# Minibinder substitutions against an IS200-like transposase domain

A tryptophan with histidines close by marks one end of this site on a bacterial transposase IS200-like domain-containing protein. From there the site runs along a helix and across a strand to a lysine-rich helix. A 94-residue minibinder covers it, chiefly with helices 1 and 3.

Target sequence: MPYISIWIHLIWTTKNRQPYLQKNIRSKVFHHIRGNALAKGINLIFINGVENHAHSLILLKVNQNIADVAKLLKGESSHWINKHKLIKYNFDWQDDYIAISINKAQVKRVIEYIKHQEIHHQKESLSEECQKFSDKN

Starting binder: NKKKRKKYLELLADARENLEFFLAKFDPDEFEDALKLLDKYEDKLDDYDDDDDDDDDDDDSEKLINKFYKELDEIVGDIFFDRALEKYDDDDDD

The predicted pose of the binder on its target:
């Protein structure tokens, strides 16, 4: 069996950055995503977020691509949110996502970053955070 | 009302199903506190009789499921954080 180590920092937002993921909603959504990822054979190493976006760390398997992973996690969770009417309005994620490959030396730092998302957003906006990833091109 | 209470019972059942996936994949002893929490809140929601049309019961059910998920997220979030750090360390040995 080949050894691979492909770590992806995957970030996606609610449609139009609406703050739908209030803390009580967010807990329900992330618990469901963890279970669905495990059921589907996706290595979702860690997930956290704030009211308008999610950060996850994915360890890709040999037979996976990040586009299919993102589609599955986002599509299934939006369906589940609407099925249970967790949000008064029709919920959707923004179509786009950010996927950044990270080297193994950065993994621990990224896990800590994802864990402390509420603290990071006290100091910077979503737009500032997204610009940082775009500037690192 | 009865539709809201049934919705919250379905959310609790979904939480149990997800937890059972974790038990099948990981060490069940890690999730013992989450299982006890789930049993506790299943008992609490079962105690709210849904035979009458009084809306006061719906408020209590909503508060109960929100409190459950807050406590669950603290337990399970810490478990997955610790596992994420362990997975990082273990990759060097493979």
């Amino acid at each position: 069996m080949p050894y691979i180590s492909i770590w992806i920092h995957l970030i996606w937002t609610t449609k139009n950055r609406q703050p739908y993921l209030q803390k009580n909603i967010r807990s329900k959504v992330f618990h469901h995503i963890r279970g669905n990822a495990l059921a589907k054979g996706i290595n979702l190493i860690f997930i956290n977020g704030v009211e308008n976006h999610a950060h996850s760390l994915i360890l890709l398997k040999v037979n996976q691509n990040i586009a299919d992973v993102a589609k599955l996690l986002k599509g299934e969770s939006s369906h589940w949110i609407n099925k249970h009417k967790l949000i008064k309005y029709n919920f959707d994620w923004q179509d786009d996502y950010i996927a950044i490959s990270i080297n193994k030396a950065q993994v621990k730092r990224v896990i800590e970053y994802i864990k402390h998302q509420e603290i990071h957003h006290q100091k910077e906006s979503l737009s500032e955070e997204c610009q940082k990833f775009s500037d690192k091109n | 009302n009865k539709k809201k209470r049934k919705k919250y019972l379905e959310l609790l059942a979904d939480a149990r199903e997800n937890l059972e996936f974790f038990l099948a994949k990981f060490d069940p002893d890690e999730f013992e506190d989450a299982l006890k929490l789930l049993d506790k809140y299943e008992d609490k929601l079962d105690d709210y009789d849904d035979d009458d049309d009084d809306d006061d019961d719906d408020d209590d059910s909503e508060k109960l499921i929100n409190k459950f998920y807050k406590e669950l997220d603290e337990i399970v979030g810490d478990i997955f954080f610790d596992r994420a750090l362990e997975k990082y360390d273990d990759d060097d040995d493979d």

Nothing here has been measured: all structures and effects on binding are model predictions. Each variant is built on and compared with the parent sequence, the best design up to that point. Substitutions are always on the binder and are carried forward only where stated.

Variant 1. With F80G and Y88D, predicted affinity falls far below that of the parent sequence. In the parent, binder Phe80 lies against target Arg34, and binder Tyr88 against target Lys104 and Val107. The variant has no reliable placement, possibly because two aromatic surfaces are gone and glycine destabilizes helix 3.

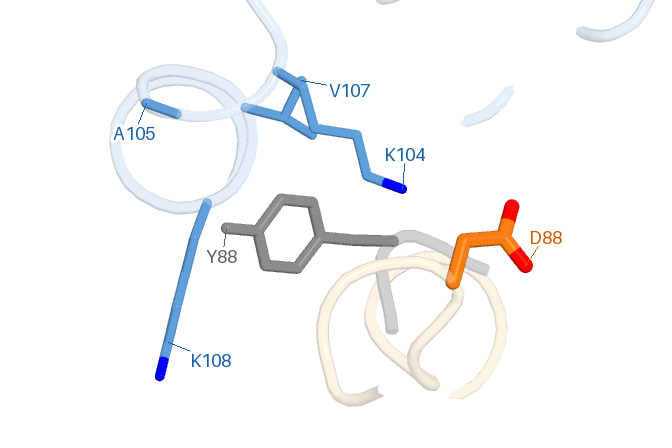
Y88D, overlaid on the parent's pose near target Lys104 and Val107, with the old side chain gray, the new one orange and target residues blue. Each close-up shows one of several predicted models, with close polar atoms joined by dashes; only those that persist from model to model count as bonds in the text.

Variant 2. After F21H and L72A, the binder is predicted to hold the target much more loosely. Binder Phe21 covers target Gly35, Leu38 and Ala39, while binder Leu72 meets target His31. The variant's pose is uncertain. Histidine may be too polar for that nonpolar patch, or alanine too short to reach His31.

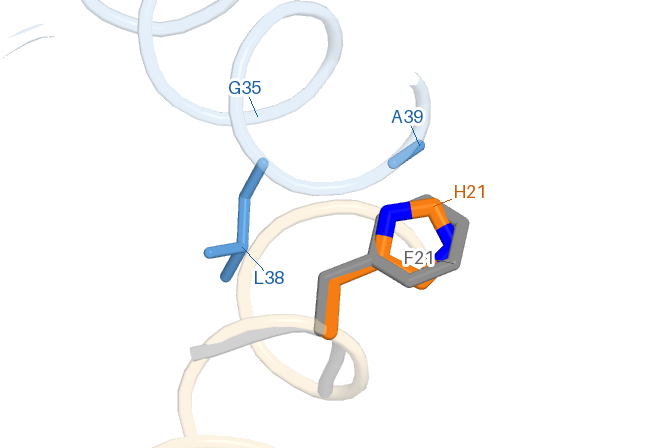
F21H beside target Gly35, Leu38 and Ala39.

Variant 3. D73S with L85A is computed to be strongly unfavorable. Binder Asp73 forms a salt bridge with target Arg34, and binder Leu85 rests on target Lys108 and Ile111. No dependable complex emerges. Serine has no charge to offer the arginine and alanine buries less surface, so either could be responsible.

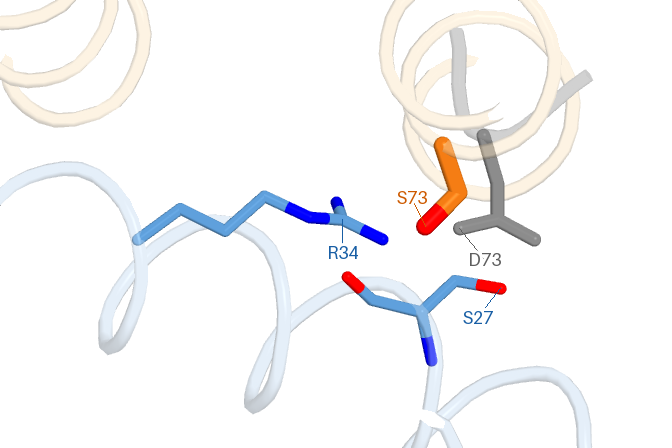
D73S, overlaid on the parent's pose, with target Ser27 and Arg34.

Variant 4. L11A with D94G greatly weakens predicted binding, leaving the pose unresolved. Binder Leu11 nestles against target Trp80, His84 and Leu86, whereas binder Asp94 has no lasting contact. Loss of the leucine's hydrophobic bulk is the likelier cause, although it is not tested alone.

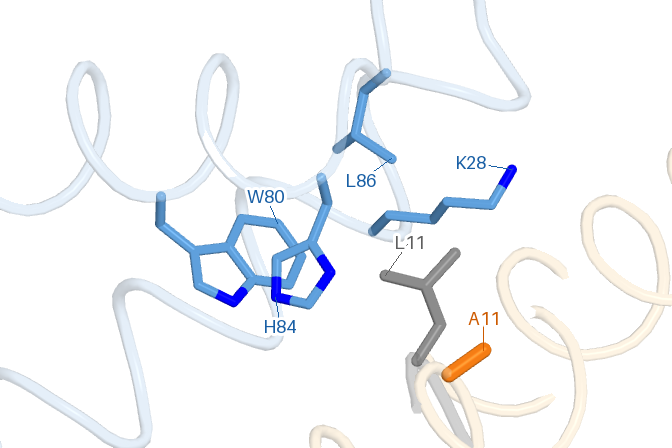
L11A, overlaid on the parent's pose, with target Lys28, Trp80, His84 and Leu86.

Variant 5. Predicted binding strength for the F80Q and A84V variant is far lower than for the parent sequence, and its placement is unreliable. Glutamine replaces the binder ring that lies on target Arg34 with a flexible polar chain. Valine, a poorer helix former, may also crowd the spot where binder Ala84 meets target Ile111.

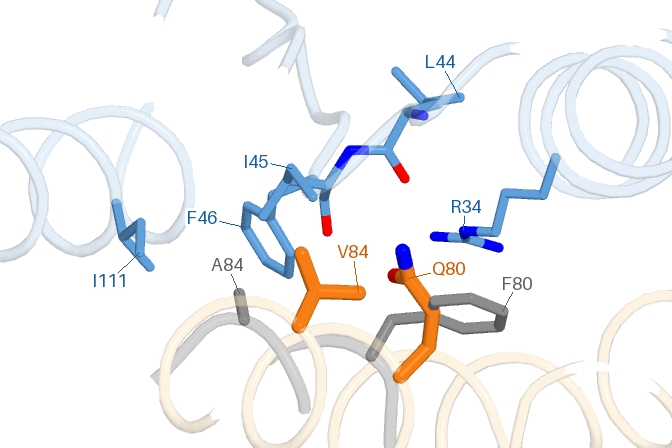
F80Q and A84V, overlaid on the parent's pose, with target Arg34, Phe46 and Ile111.

Variant 6. Carrying Y69Q and F81Y, the binder is predicted to underperform the parent sequence badly. Binder Tyr69 spans target Ser27, Lys28 and His31, and binder Phe81 sits among target Phe46, Ile111, Glu112 and Lys115. The variant does not dock convincingly, perhaps from losing a ring at 69 or forcing a hydroxyl into a snug space at 81.

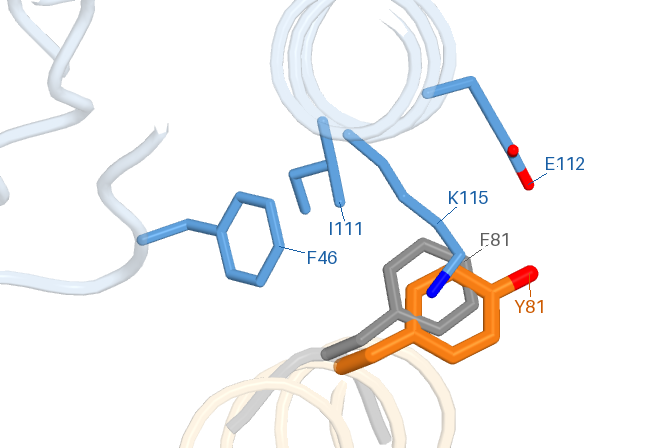
F81Y, overlaid on the parent's pose, among target Phe46, Ile111, Glu112 and Lys115.

Variant 7. With N66D and Y69F, predicted affinity rises. Binder Asn66 hydrogen-bonds to target Lys28; Asp66 makes this a salt bridge and adds a hydrogen bond to target Asn24. Binder Phe69 stays on target Ser27 and Lys28 but leaves His31. The new charge pair plausibly explains the gain, though its share is not isolated. This variant becomes the parent sequence.

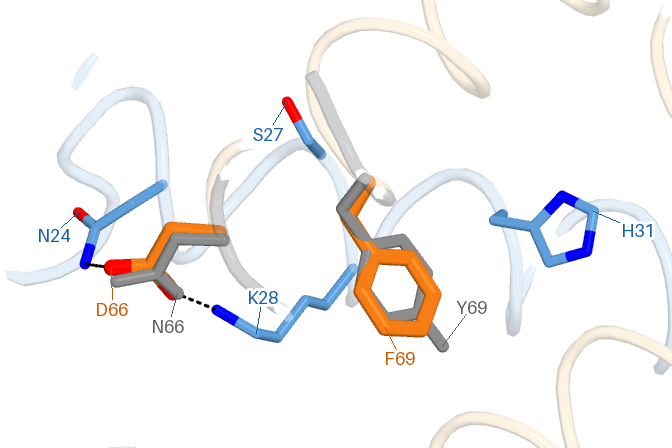
N66D and Y69F with target Asn24, Ser27, Lys28 and His31.

Variant 8. After L11M and F81L, the modelled hold on the target is much looser, with no trustworthy pose. Binder Leu11 contacts target Lys28, Trp80, His84 and Leu86 in the parent, and binder Phe81 lies by target Phe46 and Ile111. Both replacements are hydrophobic, which suggests that shape matters in at least one of these spots.

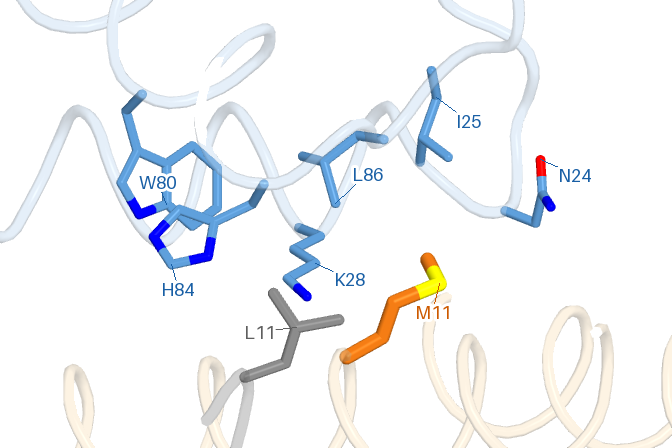
L11M near target Lys28, Trp80, His84 and Leu86.

Variant 9. E10L with F22I is computed to be favorable. Binder Ile22 keeps the phenylalanine's contacts with target Arg34, Gly35 and Leu38 but gives up His31. Binder position 10 only grazes target His84, before and after. Elsewhere, hydrogen bonds form from binder Lys7, Asp14 and Asn18 to target His84, Trp80 and His32 respectively, while binder Leu19 and Tyr88 lose some packing. The smaller residue at 22 may let helix 1 settle better. Both substitutions are carried forward.

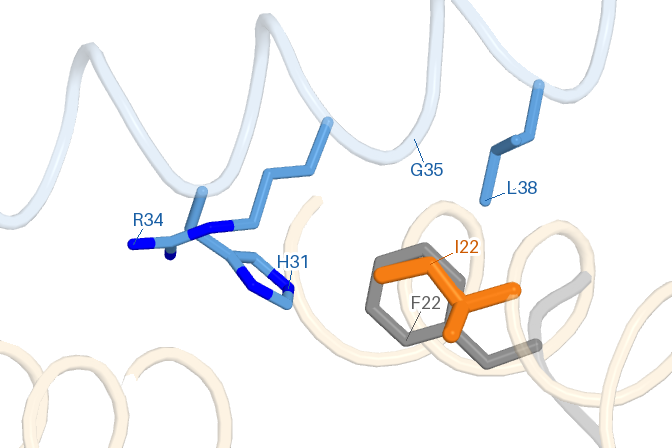
F22I against target His31, Arg34, Gly35 and Leu38.

Variant 10. L19I with D73E sharply weakens predicted binding, and the pose becomes doubtful. Binder Leu19 only brushes target His31, while binder Asp73 touches target Ser27 and pairs with Arg34. Glutamate keeps the charge, but its extra length may spoil that pairing. Isoleucine could also disturb the binder's own packing.

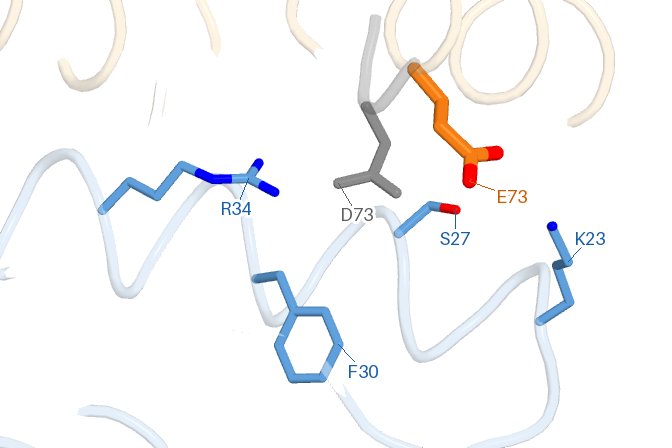
D73E, overlaid on the parent's pose, with target Lys23, Ser27, Phe30 and Arg34.

Variant 11. Predicted binding strength for the F81L and A84S variant is far below the parent's, without a credible pose. Binder Phe81 and Ala84 both contact target Ile111, and the replacements offer it less nonpolar surface. F81L also appears in variant 8 with a different partner, which points to the lost ring without proving it responsible.

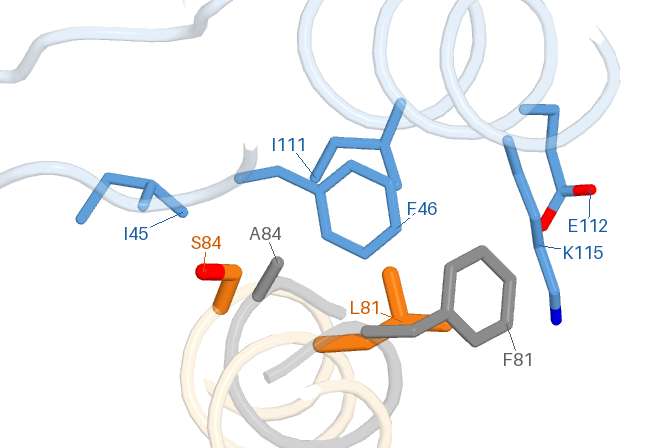
F81L and A84S near target Ile45, Phe46, Ile111, Glu112 and Lys115.

Variant 12. Carrying K7R and D78Y, the binder is predicted to perform far worse than the parent sequence. Binder Arg7 touches target His84 but lacks the lysine's hydrogen bond to its backbone. Binder Tyr78 hardly reaches target Lys115, with which Asp78 forms a salt bridge. Binder Ile22 and Phe80 also lose packing, so breaking the charge pair may loosen the wider interface.

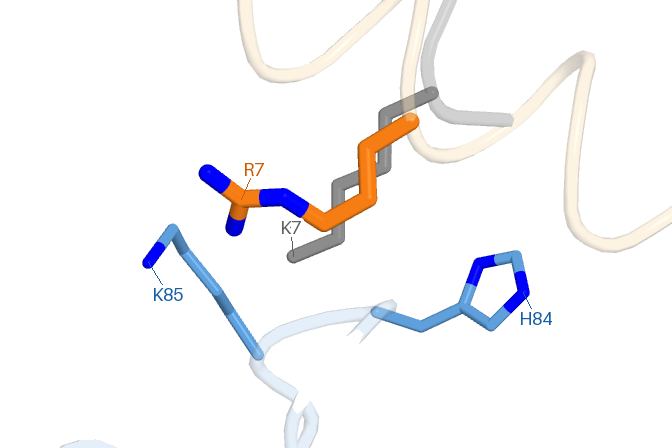
K7R beside target His84 and Lys85.

Variant 13. With F21V and D91W, predicted affinity roughly matches that of the parent sequence. Binder Val21 keeps target Ala39 and trades Gly35 for Leu38. Binder Trp91 reaches target Ser5, Trp7, Lys104 and Val107, where the aspartate has no stable contact, and nearby binder residues gain contacts too. The added surface may be worth little, or may offset a cost at 21. Neither substitution is kept.

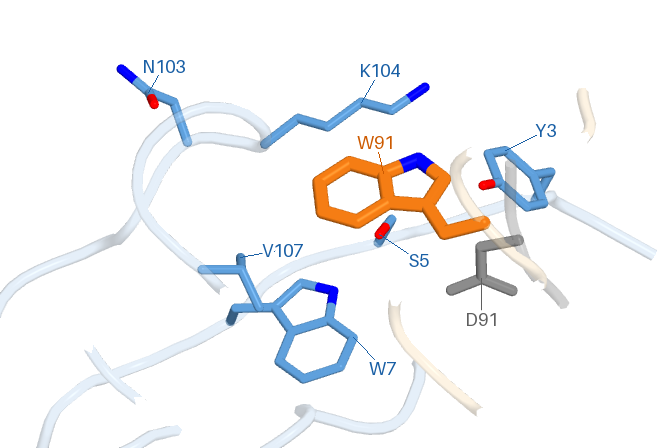
D91W near target Ser5, Trp7, Lys104 and Val107.

Variant 14. After N18D and K70I, the binder is predicted to hold the target more tightly. Binder Asp18 retains the asparagine's hydrogen bond to target His32 and now also packs against it. Binder Ile70 rests on target Lys23 and Asn24, whereas Lys70 scarcely touches the target. Removing a positive charge near Lys23 may help, as may pairing an acid with histidine. Binder Asp14 swaps its hydrogen bond from target His32 to His84, and binder Lys7 loses its bond to His84. This becomes the parent sequence.

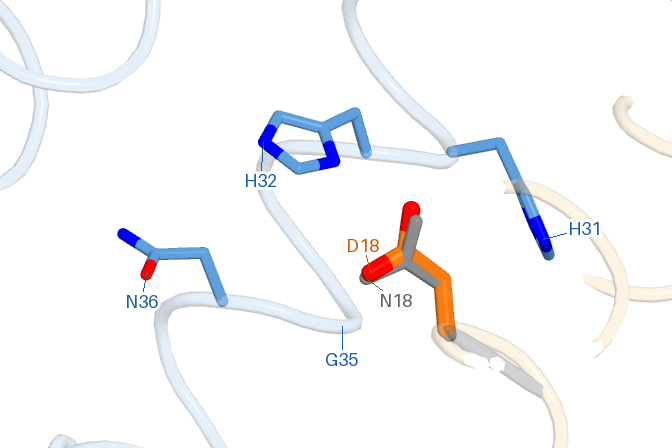
N18D among target His31, His32, Gly35 and Asn36.

Variant 15. K7Y with A15M is computed to be very unfavorable, with no clear binding pose. Binder Lys7 now only skims target His84 and Lys85, but binder Ala15 is close enough to target His31 for a hydrogen bond through the backbone. Methionine may not fit that gap, though a cost from the tyrosine cannot be excluded.

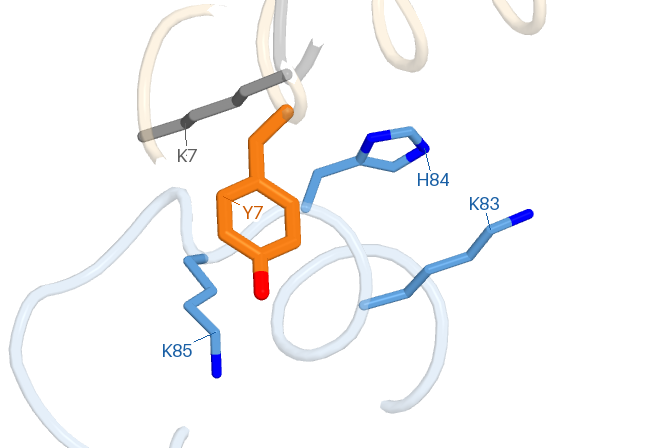
K7Y beside target Lys83, His84 and Lys85.

Variant 16. L19M with E74M greatly weakens predicted binding, and the complex is poorly defined. In the parent, binder Leu19 packs against target His31 and binder Glu74 lies just within reach of target Lys23. These modest contacts do not readily explain so large a drop.

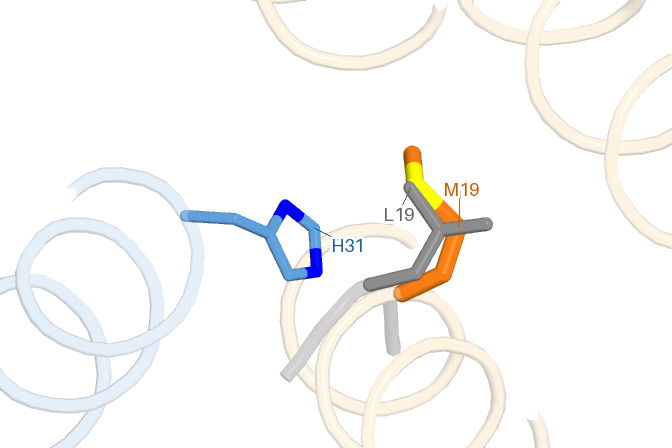
L19M next to target His31.

The best design overall is variant 14, which carries E10L, N18D, F22I, N66D, Y69F and K70I. It has a confidently modelled interface and is predicted to bind far better than the starting design.

Final binder: NKKKRKKYLLLLADAREDLEFILAKFDPDEFEDALKLLDKYEDKLDDYDDDDDDDDDDDDSEKLIDKFFIELDEIVGDIFFDRALEKYDDDDDD

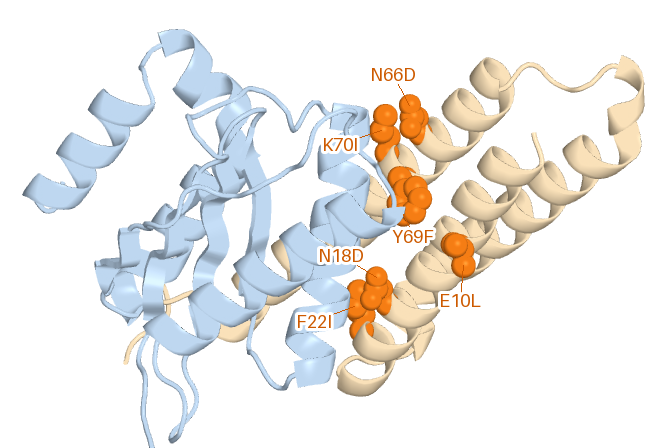
The final complex, with the target pale blue, the binder pale orange and side chains that differ from the start as orange spheres.

The predictions favor a binder that pairs acids with this target's basic residues and covers the nonpolar patches between them. Aspartates at binder positions 66, 73 and 78 meet target Lys28, Arg34 and Lys115, and those at 14 and 18 hydrogen-bond to target Trp80, His84 and His32. On helix 1, the favored pattern is leucine at 11 against target Trp80, alanine at 15 and leucine at 19 by His31, and hydrophobic residues at 21 and 22 over Gly35, Leu38 and Ala39. On helix 3, it is phenylalanine at 69, 80 and 81, isoleucine at 70, leucine at 72 and 85, alanine at 84 and tyrosine at 88, with 81, 84 and 85 gathered around target Ile111.

Because substitutions come in pairs, these single-position preferences remain inferences. The predictions argue against removing the salt-bridging acids, stripping hydrophobic contacts or making them polar, and adding bulk at 15. Even conservative swaps at 11, 19, 73 and 81 call for caution, and extra contact at 91 brings no evident gain.